The target is a DUF1311 domain-containing protein from Salipiger sp. IMCC34102.

Target sequence: MVTSAAAQEVACSDPQTQTDMNICAAEAAARADDLLNAEWRVTQSFAKARGLGEVLLEAQRAWLGFRDAQCAAEAARYDGGSLQPLVHANCIERLTLRRTDDLRQFREP

Starting nanobody, numbered sequentially rather than by an antibody scheme: QVQLVESGGGLVQVGGSLRLSCVVSGSDISNYAMGWYRQAPGKRREMVADIYPKGITLYAGSVKGRFTISRDNAKKTSYLQMNNVKPEDTGVYYCRLRSVESYWGQGTQVTVSS

Structure prediction before any mutation:
């Protein structure tokens, strides 16, 4: 039964080819960006209500630049190869999920 | 005040080509990722392609090898070149700007006919 549930999501629960891995990583990065966008709206509102809107916005702009530069650097190790999009997307997902969590923690007492 | 306007949609025959454009006003785009999404009737909106500031592109499996995303930062424009289109490519195509906030266009219809 659990195997059937995994089979229903087989494209991304157990990708079998480099192409499938790249596809799944791209989708995961897109989902991570959606989660960040939702969290940002909530946390930015929280910050603005407390006079912290500009400080947090400045941090978010710096973080966005860092994420994109870091992931470009990680991907550059694989220039011209089929692994480059995978490494990039995995990095985007990883850093974006971490930032989403950091923003959520910003709102905690 | 940030607006994204898609254009270039329409009717295209199976195997044909179409080029979508997304013009952004109210923001620079050079430091932000841009993307294209699509939604067919009764289906979830799905990612089609993304392009990051340093030029790395990501594609959904259903379009890889057939579609190409590109950008012209000076014109604040993203493009989606759709080649060898299939009936399953039919849907409303949305442009997305991923600045600090995420912004969406209103969509342009693409209909693939045989």
């Amino acid at each position: 039964m659990v195997t059937s549930a995994a089979a229903q999501e087989v494209a991304c629960s157990d990708p079998q080819t480099q192409t499938d891995m790249n596809i799944c990583a791209a989708e995961a990065a897109a989902r991570a960006d959606d989660l960040l966008n939702a969290e940002w709206r909530v946390t930015q509102s929280f910050a603005k209500a407390r006079g912290l809107g500009e400080v947090l916005l400045e941090a978010q702009r710096a973080w966005l630049g860092f994420r994109d530069a870091q992931c470009a650097a990680e991907a550059a190790r694989y220039d011209g190869g089929s692994l480059q999009p995978l490494v990039h997307a995995n990095c985007i997902e990883r850093l974006t999920l971490r930032r989403t969590d950091d923003l959520r923690q910003f709102r905690e007492p | 005040q940030v607006q994204l306007v898609e254009s270039g949609g329409g009717l295209v025959q199976v195997g044909g080509s179409l080029r979508l454009s997304c013009v952004v006003s109210g923001s620079d785009i050079s430091n932000y990722a841009m993307g294209w999404y699509r939604q067919a009737p009764g289906k979830r909106r799905e990612m089609v392609a993304d392009i990051y500031p340093k030029g790395i592109t990501l594609y959904a499996g259903s379009v890889k090898g057939r579609f190409t995303i590109s950008r012209d930062n000076a014109k604040k424009t993203s493009y989606l070149q759709m080649n060898n289109v299939k009936p399953e490519d039919t849907g409303v195509y949305y442009c997305r700007l991923r600045s600090v906030e995420s912004y969406w266009g209103q969509g342009t219809q693409v209909t693939v006919s045989s």

All structures and binding effects described here were predicted from computer models of the interface, and none was measured.

The first step was Ser99Gln in the nanobody's CDR3, where serine only grazed the target's Leu64. Predicted affinity was lower, and the starting design remained the parent sequence. Glutamine made the same faint contact despite its extra length, so the contacts did not explain the decline.

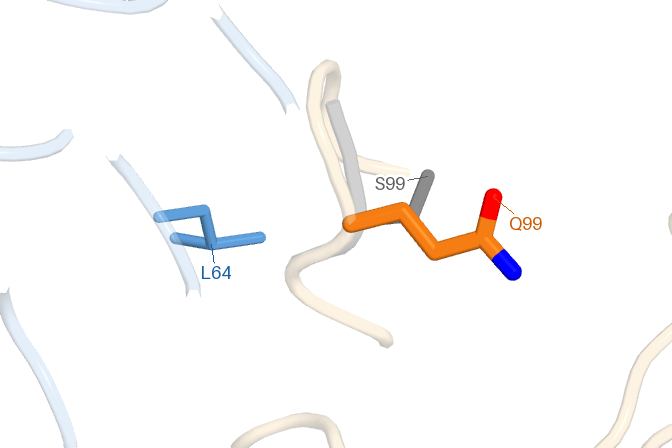
Ser99Gln beside the target's Leu64, with the old side chain in gray, the new one in orange and target residues in blue. Dashes in these pictures mark polar contacts in a single prediction; the description keeps to bonds found in a majority of the models.

Next came Leu58Phe + Val100Tyr. Leu58 in CDR2 rested against the target's Ala26, Pro85 and Ala89, while Val100 in CDR3 lay among its Trp40, Leu57, Gln60 and Arg61. The variant ranked far lower, and the model found no reliable placement for it. Aromatic rings may have been too bulky where smaller aliphatic groups had fitted, though either mutation could have been responsible.

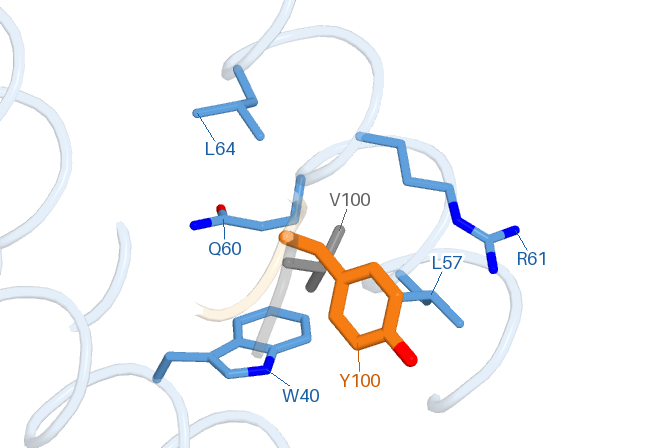
Val100Tyr with the target's Trp40, Leu57, Gln60, Arg61 and Leu64.

Tyr32Arg + Arg98Asn altered a CDR1 tyrosine that leaned on the target's Leu64 and a CDR3 arginine that formed a salt bridge with its Asp33. The pair was predicted to be strongly deleterious. Arg32 ended up near the target's Arg61, and Asn98 only brushed Asp33 and Leu64. Repulsion between positive charges and loss of the salt bridge were both plausible causes, which this step could not separate.

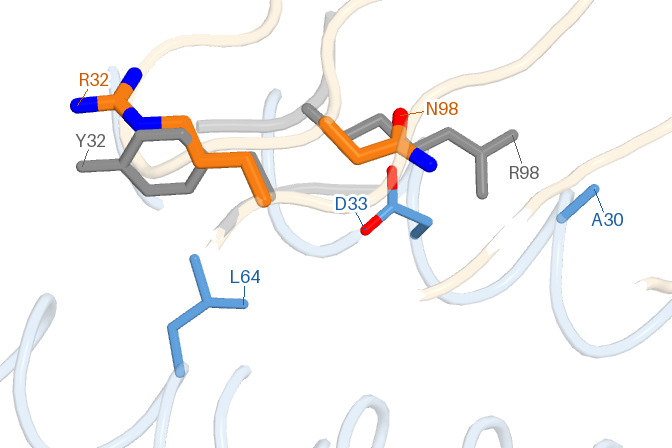
Arg98Asn and Tyr32Arg with the target's Ala30, Asp33 and Leu64.

Tyr59Asn replaced a CDR2 residue in marginal contact with the target's Ile23 and Ala26. It lowered predicted affinity. Asparagine kept those weak contacts, so the cost may have come from within the nanobody, where an aromatic ring can support neighboring residues.

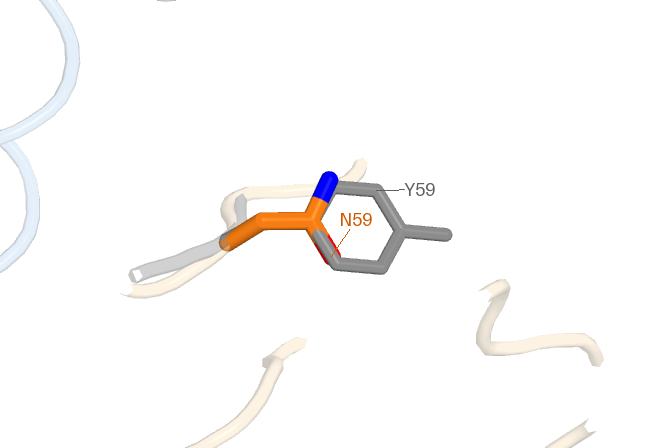
Tyr59Asn, with no target residue near enough to be drawn.

Tyr59Gln put a longer amide in place of the same tyrosine at the fringe of the target's Ile23 and Ala26. This too ranked below the parent sequence. The contacts were again unchanged, suggesting that an extra methylene could not make up for the missing ring.

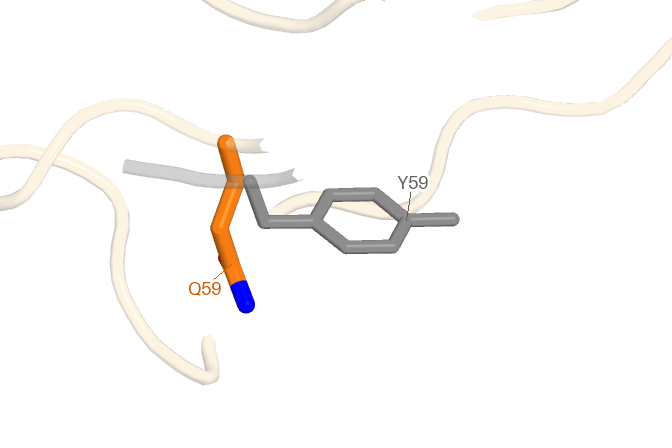
Tyr59Gln, shown without target residues because none lies close enough.

Arg96Tyr + Ser102Ala changed CDR3, where Arg96 paired with the target's Asp34 and Ser102 lightly touched its Asn37. Predicted affinity was much lower. Tyr96 found no stable partner, while Ala102 lay against Asp33 and made a backbone hydrogen bond to Asn37. The nanobody also moved: its Tyr37 and Arg44 reached the target's Ala26 and Cys12, respectively, but contacts with the target's Ala30, Ile92 and Asp68 disappeared. The salt bridge may have anchored the original orientation, although neither mutation was tested alone.

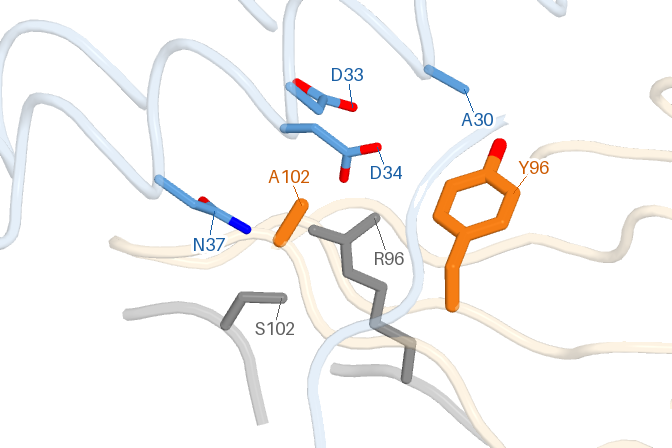
Ser102Ala and Arg96Tyr near the target's Ala30, Asp33, Asp34 and Asn37.

Tyr52Arg exchanged the CDR2 ring that lay against the target's His88 and Ile92. The variant ranked far below the parent sequence, and its position on the target was uncertain. That patch probably favored a broad, flat side chain over a flexible one with a charge that is costly to bury.

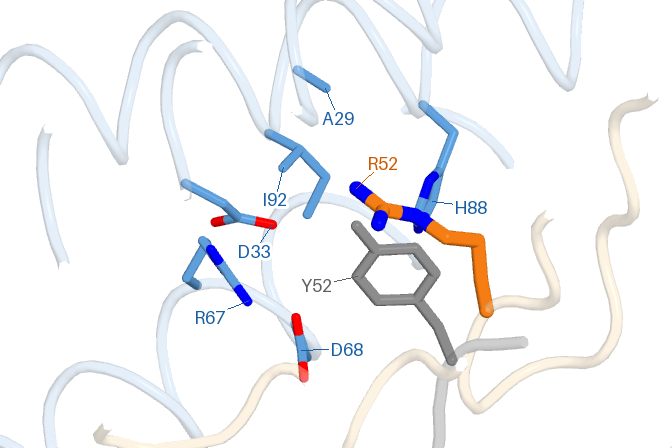
Tyr52Arg with target residues including Asp68, His88 and Ile92.

Asn31Arg + Ser102Tyr involved two peripheral residues, Asn31 in CDR1 skimming the target's Asp68 and Ser102 skimming its Asn37. The combination was predicted to be deleterious. Arg31 still hardly reached Asp68, whereas Tyr102 hydrogen-bonded to Asp33 and pressed against both Asp33 and Asn37. Meanwhile, the nanobody's Pro53 lost contact with Asp68. A local gain may therefore have been outweighed by a poorer fit elsewhere.

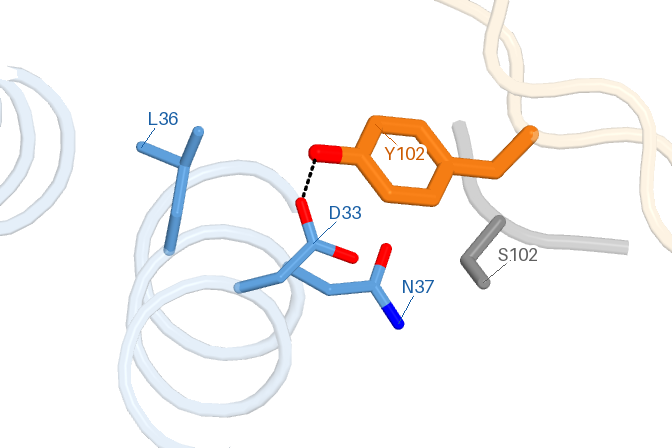
Ser102Tyr beside the target's Asp33, Leu36 and Asn37.

Tyr32Arg was then tried alone, again removing the ring that rested on the target's Leu64. Predicted affinity fell steeply, and no dependable binding arrangement emerged. This mutation was thus damaging even with Arg98 intact, probably because it gave up hydrophobic contact and brought a positive charge toward the target's Arg61.

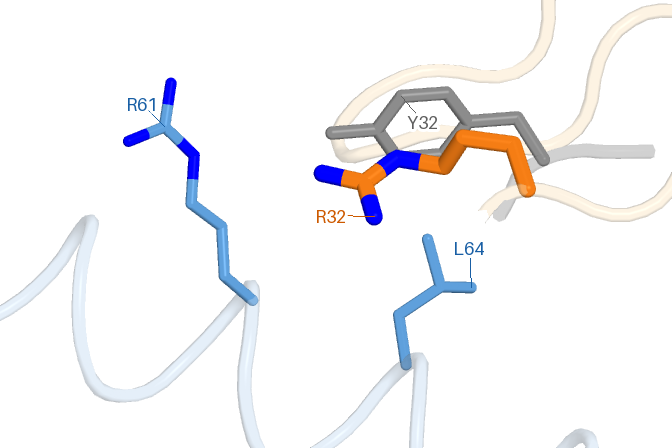
Tyr32Arg with the target's Arg61 and Leu64.

Pro53Lys replaced the CDR2 proline that sat against the target's Asp68. It was predicted to be highly deleterious. Although an acidic partner was nearby, lysine made no lasting contact, and the nanobody settled in a different position. Proline's compact shape and its restraint on the loop backbone may have mattered more than a possible charge pair.

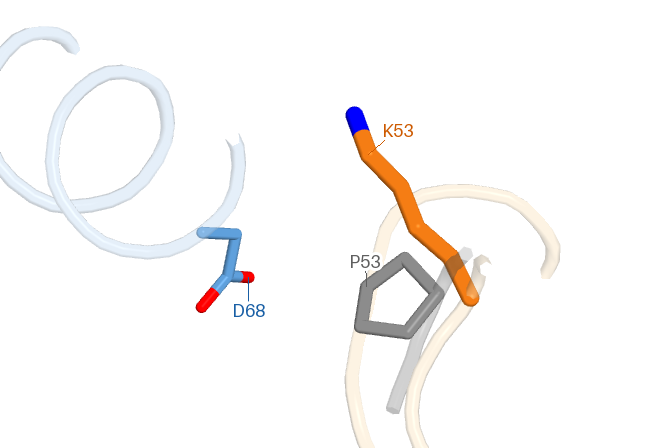
Pro53Lys next to the target's Asp68.

Asp50Gly + Ile56Leu also changed CDR2, where Asp50 had no persistent target contact and Ile56 touched the target's His88. The variant ranked much lower and could not be placed with confidence. Glycine might have loosened the loop's base, or leucine's different branching might have fitted poorly.

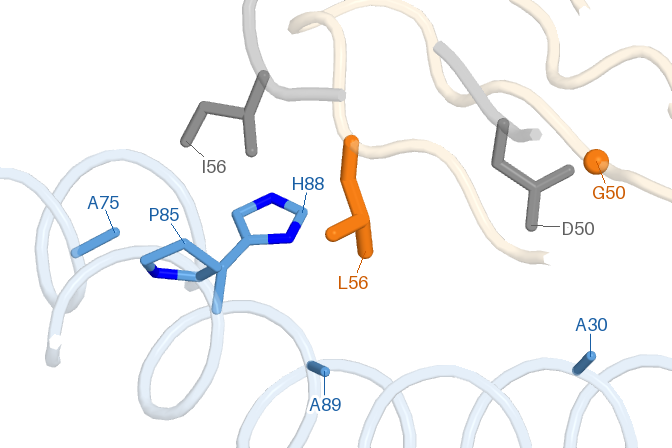
Ile56Leu and Asp50Gly with target residues including Ala30, Pro85 and His88.

Pro53Ser + Arg96Lys altered the proline against the target's Asp68 and the arginine paired with its Asp34. Predicted affinity dropped sharply, with no well-defined complex. Lysine kept the charge but lacked arginine's reach and broad hydrogen-bonding group, while serine lacked proline's rigidity. Either difference could account for the result.

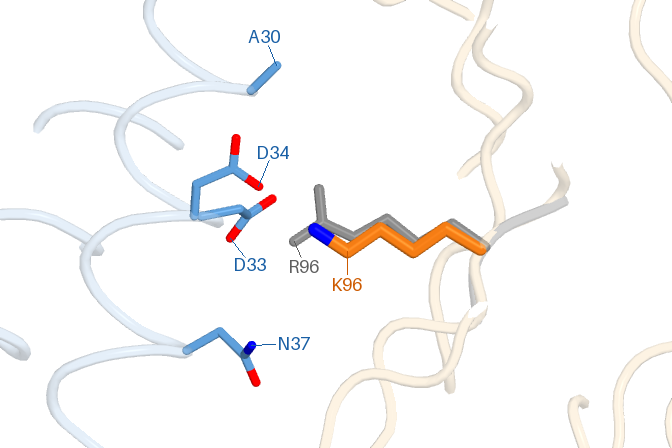
Arg96Lys, laid onto the parent sequence's pose, with the target's Ala30, Asp33, Asp34 and Asn37.

Tyr59Val returned to the tyrosine that grazed the target's Ile23 and Ala26. It was predicted to be deleterious, and valine held no consistent contact with the target. Since a small hydrophobic residue had now fallen short alongside both amides, the tyrosine itself seemed useful, perhaps in supporting CDR2.

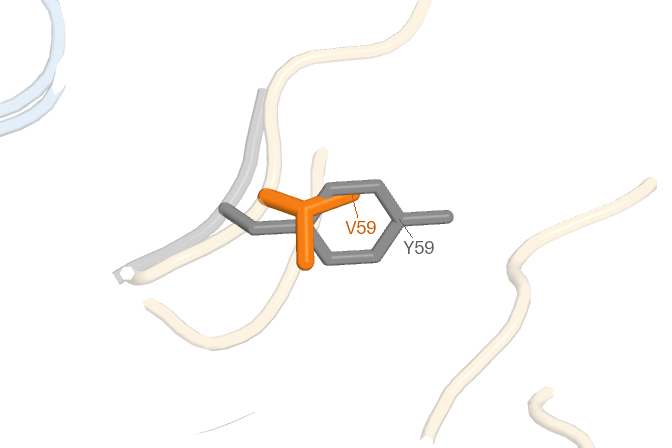
Tyr59Val, with no target residue within drawing range.

Tyr52Trp + Leu58Ile changed the ring on the target's His88 and Ile92 and the leucine on its Ala26, Pro85 and Ala89. Predicted affinity was higher, and this variant became the parent sequence. Trp52 retained both partners, while Ile58 kept Ala26 and Pro85 and traded Ala89 for Asn22 and Ile23. The nanobody's framework residue Met47 left the target's Ala30, met Ile23 and Glu27, and formed a backbone hydrogen bond with Glu27. In CDR3, Val100 lost the target's Gln60, and Arg98 lay less closely against Asp33 while keeping the salt bridge. A broader ring and a differently branched aliphatic group probably seated the nanobody better along the helices, but the credit belonged to the pair.

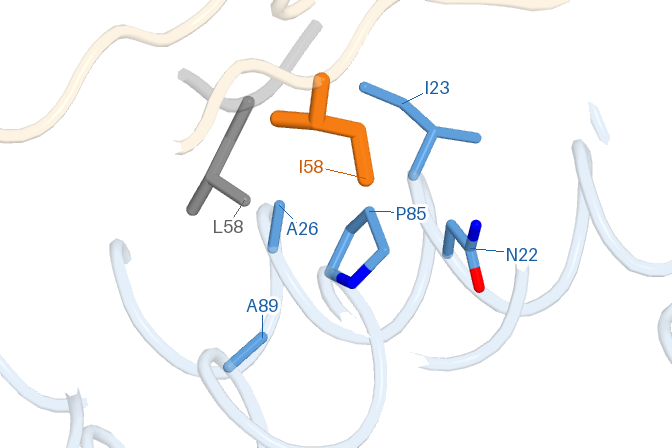
Leu58Ile with the target's Asn22, Ile23, Ala26, Pro85 and Ala89.

In the new parent sequence, Arg98Gln removed an arginine that touched the target's Ala30 and paired with its Asp33. The mutation was predicted to be neutral and was not kept. Gln98 rested on Asp33, which gained a salt bridge from the nanobody's Arg96 and a hydrogen bond from its Ser102. The nanobody's Glu101 also paired with the target's Arg41. These new interactions apparently compensated for the lost charge.

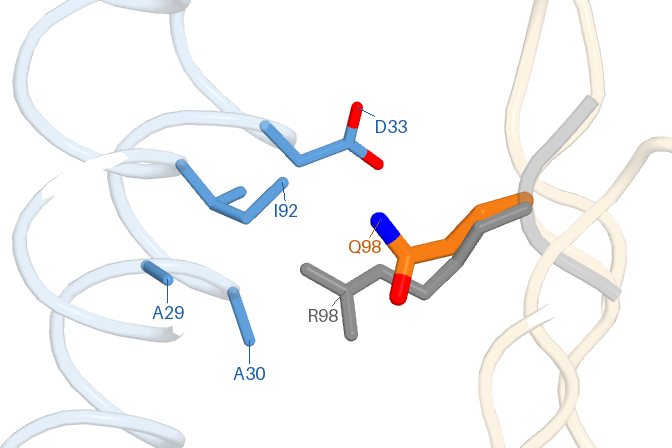
Arg98Gln with the target's Ala29, Ala30, Asp33 and Ile92.

Arg98Tyr replaced the same arginine, with its Ala30 contact and Asp33 salt bridge on the target. It was predicted to be beneficial and joined Trp52 and Ile58 in the parent sequence. Tyr98 lay against Asp33, while the nanobody's Arg96 and Ser102 again supplied that aspartate's polar partners. Glutamine had allowed a similar arrangement without a gain, so tyrosine's advantage may have come from its larger, more rigid surface.

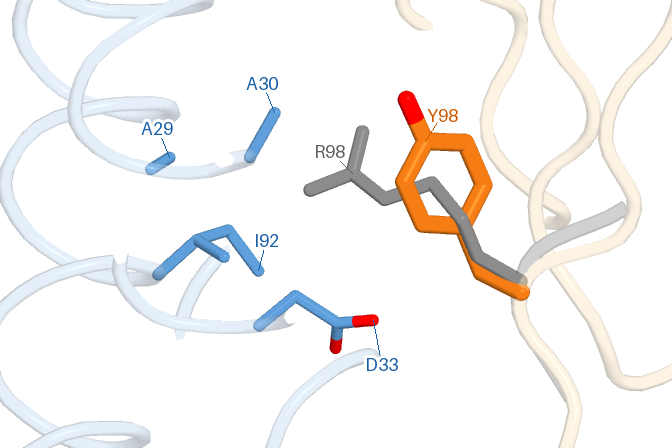
Arg98Tyr with the target's Ala29, Ala30, Asp33 and Ile92.

Ile56Leu + Tyr98His changed the residues resting on the target's His88 and Asp33, respectively. The variant ranked far lower and was set aside. Leu56 still touched His88, His98 hydrogen-bonded to Asp33, and the nanobody's Val100 gained the target's Gln60 and Arg61. However, its Met47 and Ile58 both lost the target's Ile23, and Met47's hydrogen bond to Glu27 disappeared. Weakening that side of the interface probably outweighed the gains. Both variants carrying Ile56Leu had fared badly, but neither isolated it.

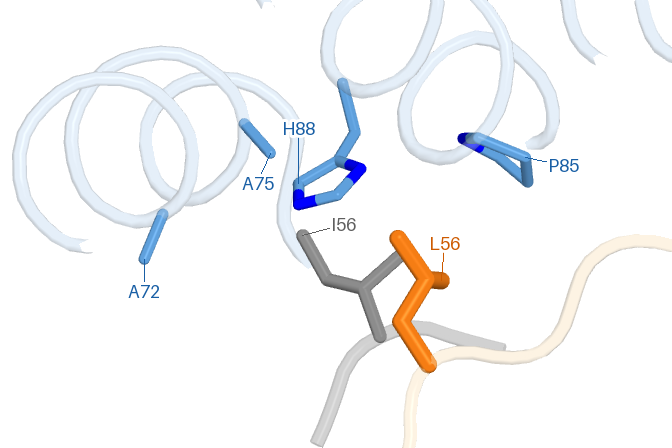
Ile56Leu with the target's Ala72, Ala75, Pro85 and His88.

Ser102Leu replaced a serine that by now hydrogen-bonded to the target's Asp33 and Asn37. Predicted affinity was far lower, and the model gave no trustworthy orientation for the nanobody. Leucine had no hydroxyl to offer and likely crowded a polar site with hydrophobic bulk, so serine stayed.

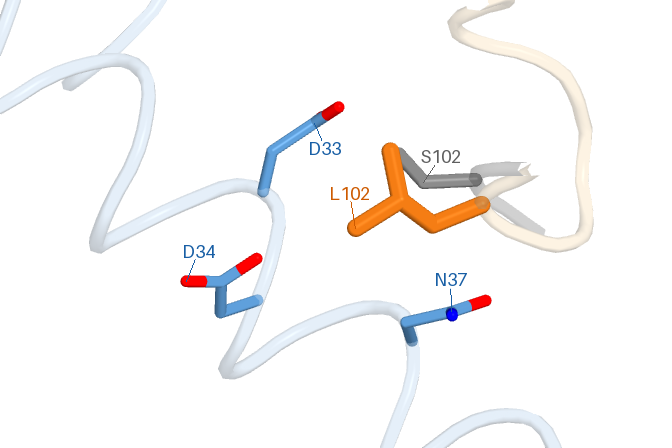
Ser102Leu near the target's Asp33, Asp34 and Asn37.

The best design overall carried Tyr52Trp + Leu58Ile + Arg98Tyr. It ranked far higher than the starting nanobody, and its interface was predicted with confidence.

Final sequence: QVQLVESGGGLVQVGGSLRLSCVVSGSDISNYAMGWYRQAPGKRREMVADIWPKGITIYAGSVKGRFTISRDNAKKTSYLQMNNVKPEDTGVYYCRLYSVESYWGQGTQVTVSS

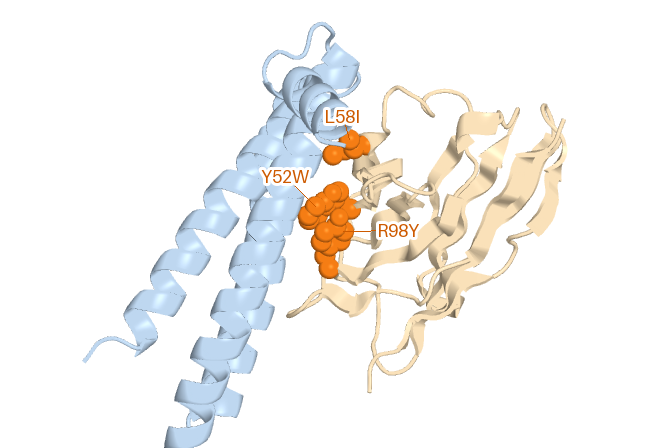
The whole final complex, with the target in pale blue, the nanobody in pale orange and the side chains that differ from the start as orange spheres.

Against this target, the predictions favored shape-matched, largely nonpolar contacts from CDR2: an aromatic residue at 52, with tryptophan in the best design, on the target's His88 and Ile92, and isoleucine at 58 on its Asn22, Ile23, Ala26 and Pro85. The nanobody's Met47 and Ala60 shared the target's Ile23, while its Pro53, Lys54 and Ile56 met Asp68, Ala72 and His88, respectively. Elsewhere, the favored design kept Tyr32 on the target's Leu64, a compact Val100 among its Trp40, Leu57 and Leu64, and Glu101 against its Trp40.

Around the target's Asp33, Asp34 and Asn37, the models preferred a division of labor in CDR3: arginine at 96 for salt bridges, serine at 102 for hydrogen bonds and tyrosine at 98 for packing. They disfavored arginine at 32 or 52, lysine at 53, leucine at 102, and the replacements tried for Tyr59 and Ser99, even though those two hardly touched the target. Changes at 31, 50, 56, 96 and 100 appeared only in lower-ranking pairs, so the case for leaving those positions alone was less certain.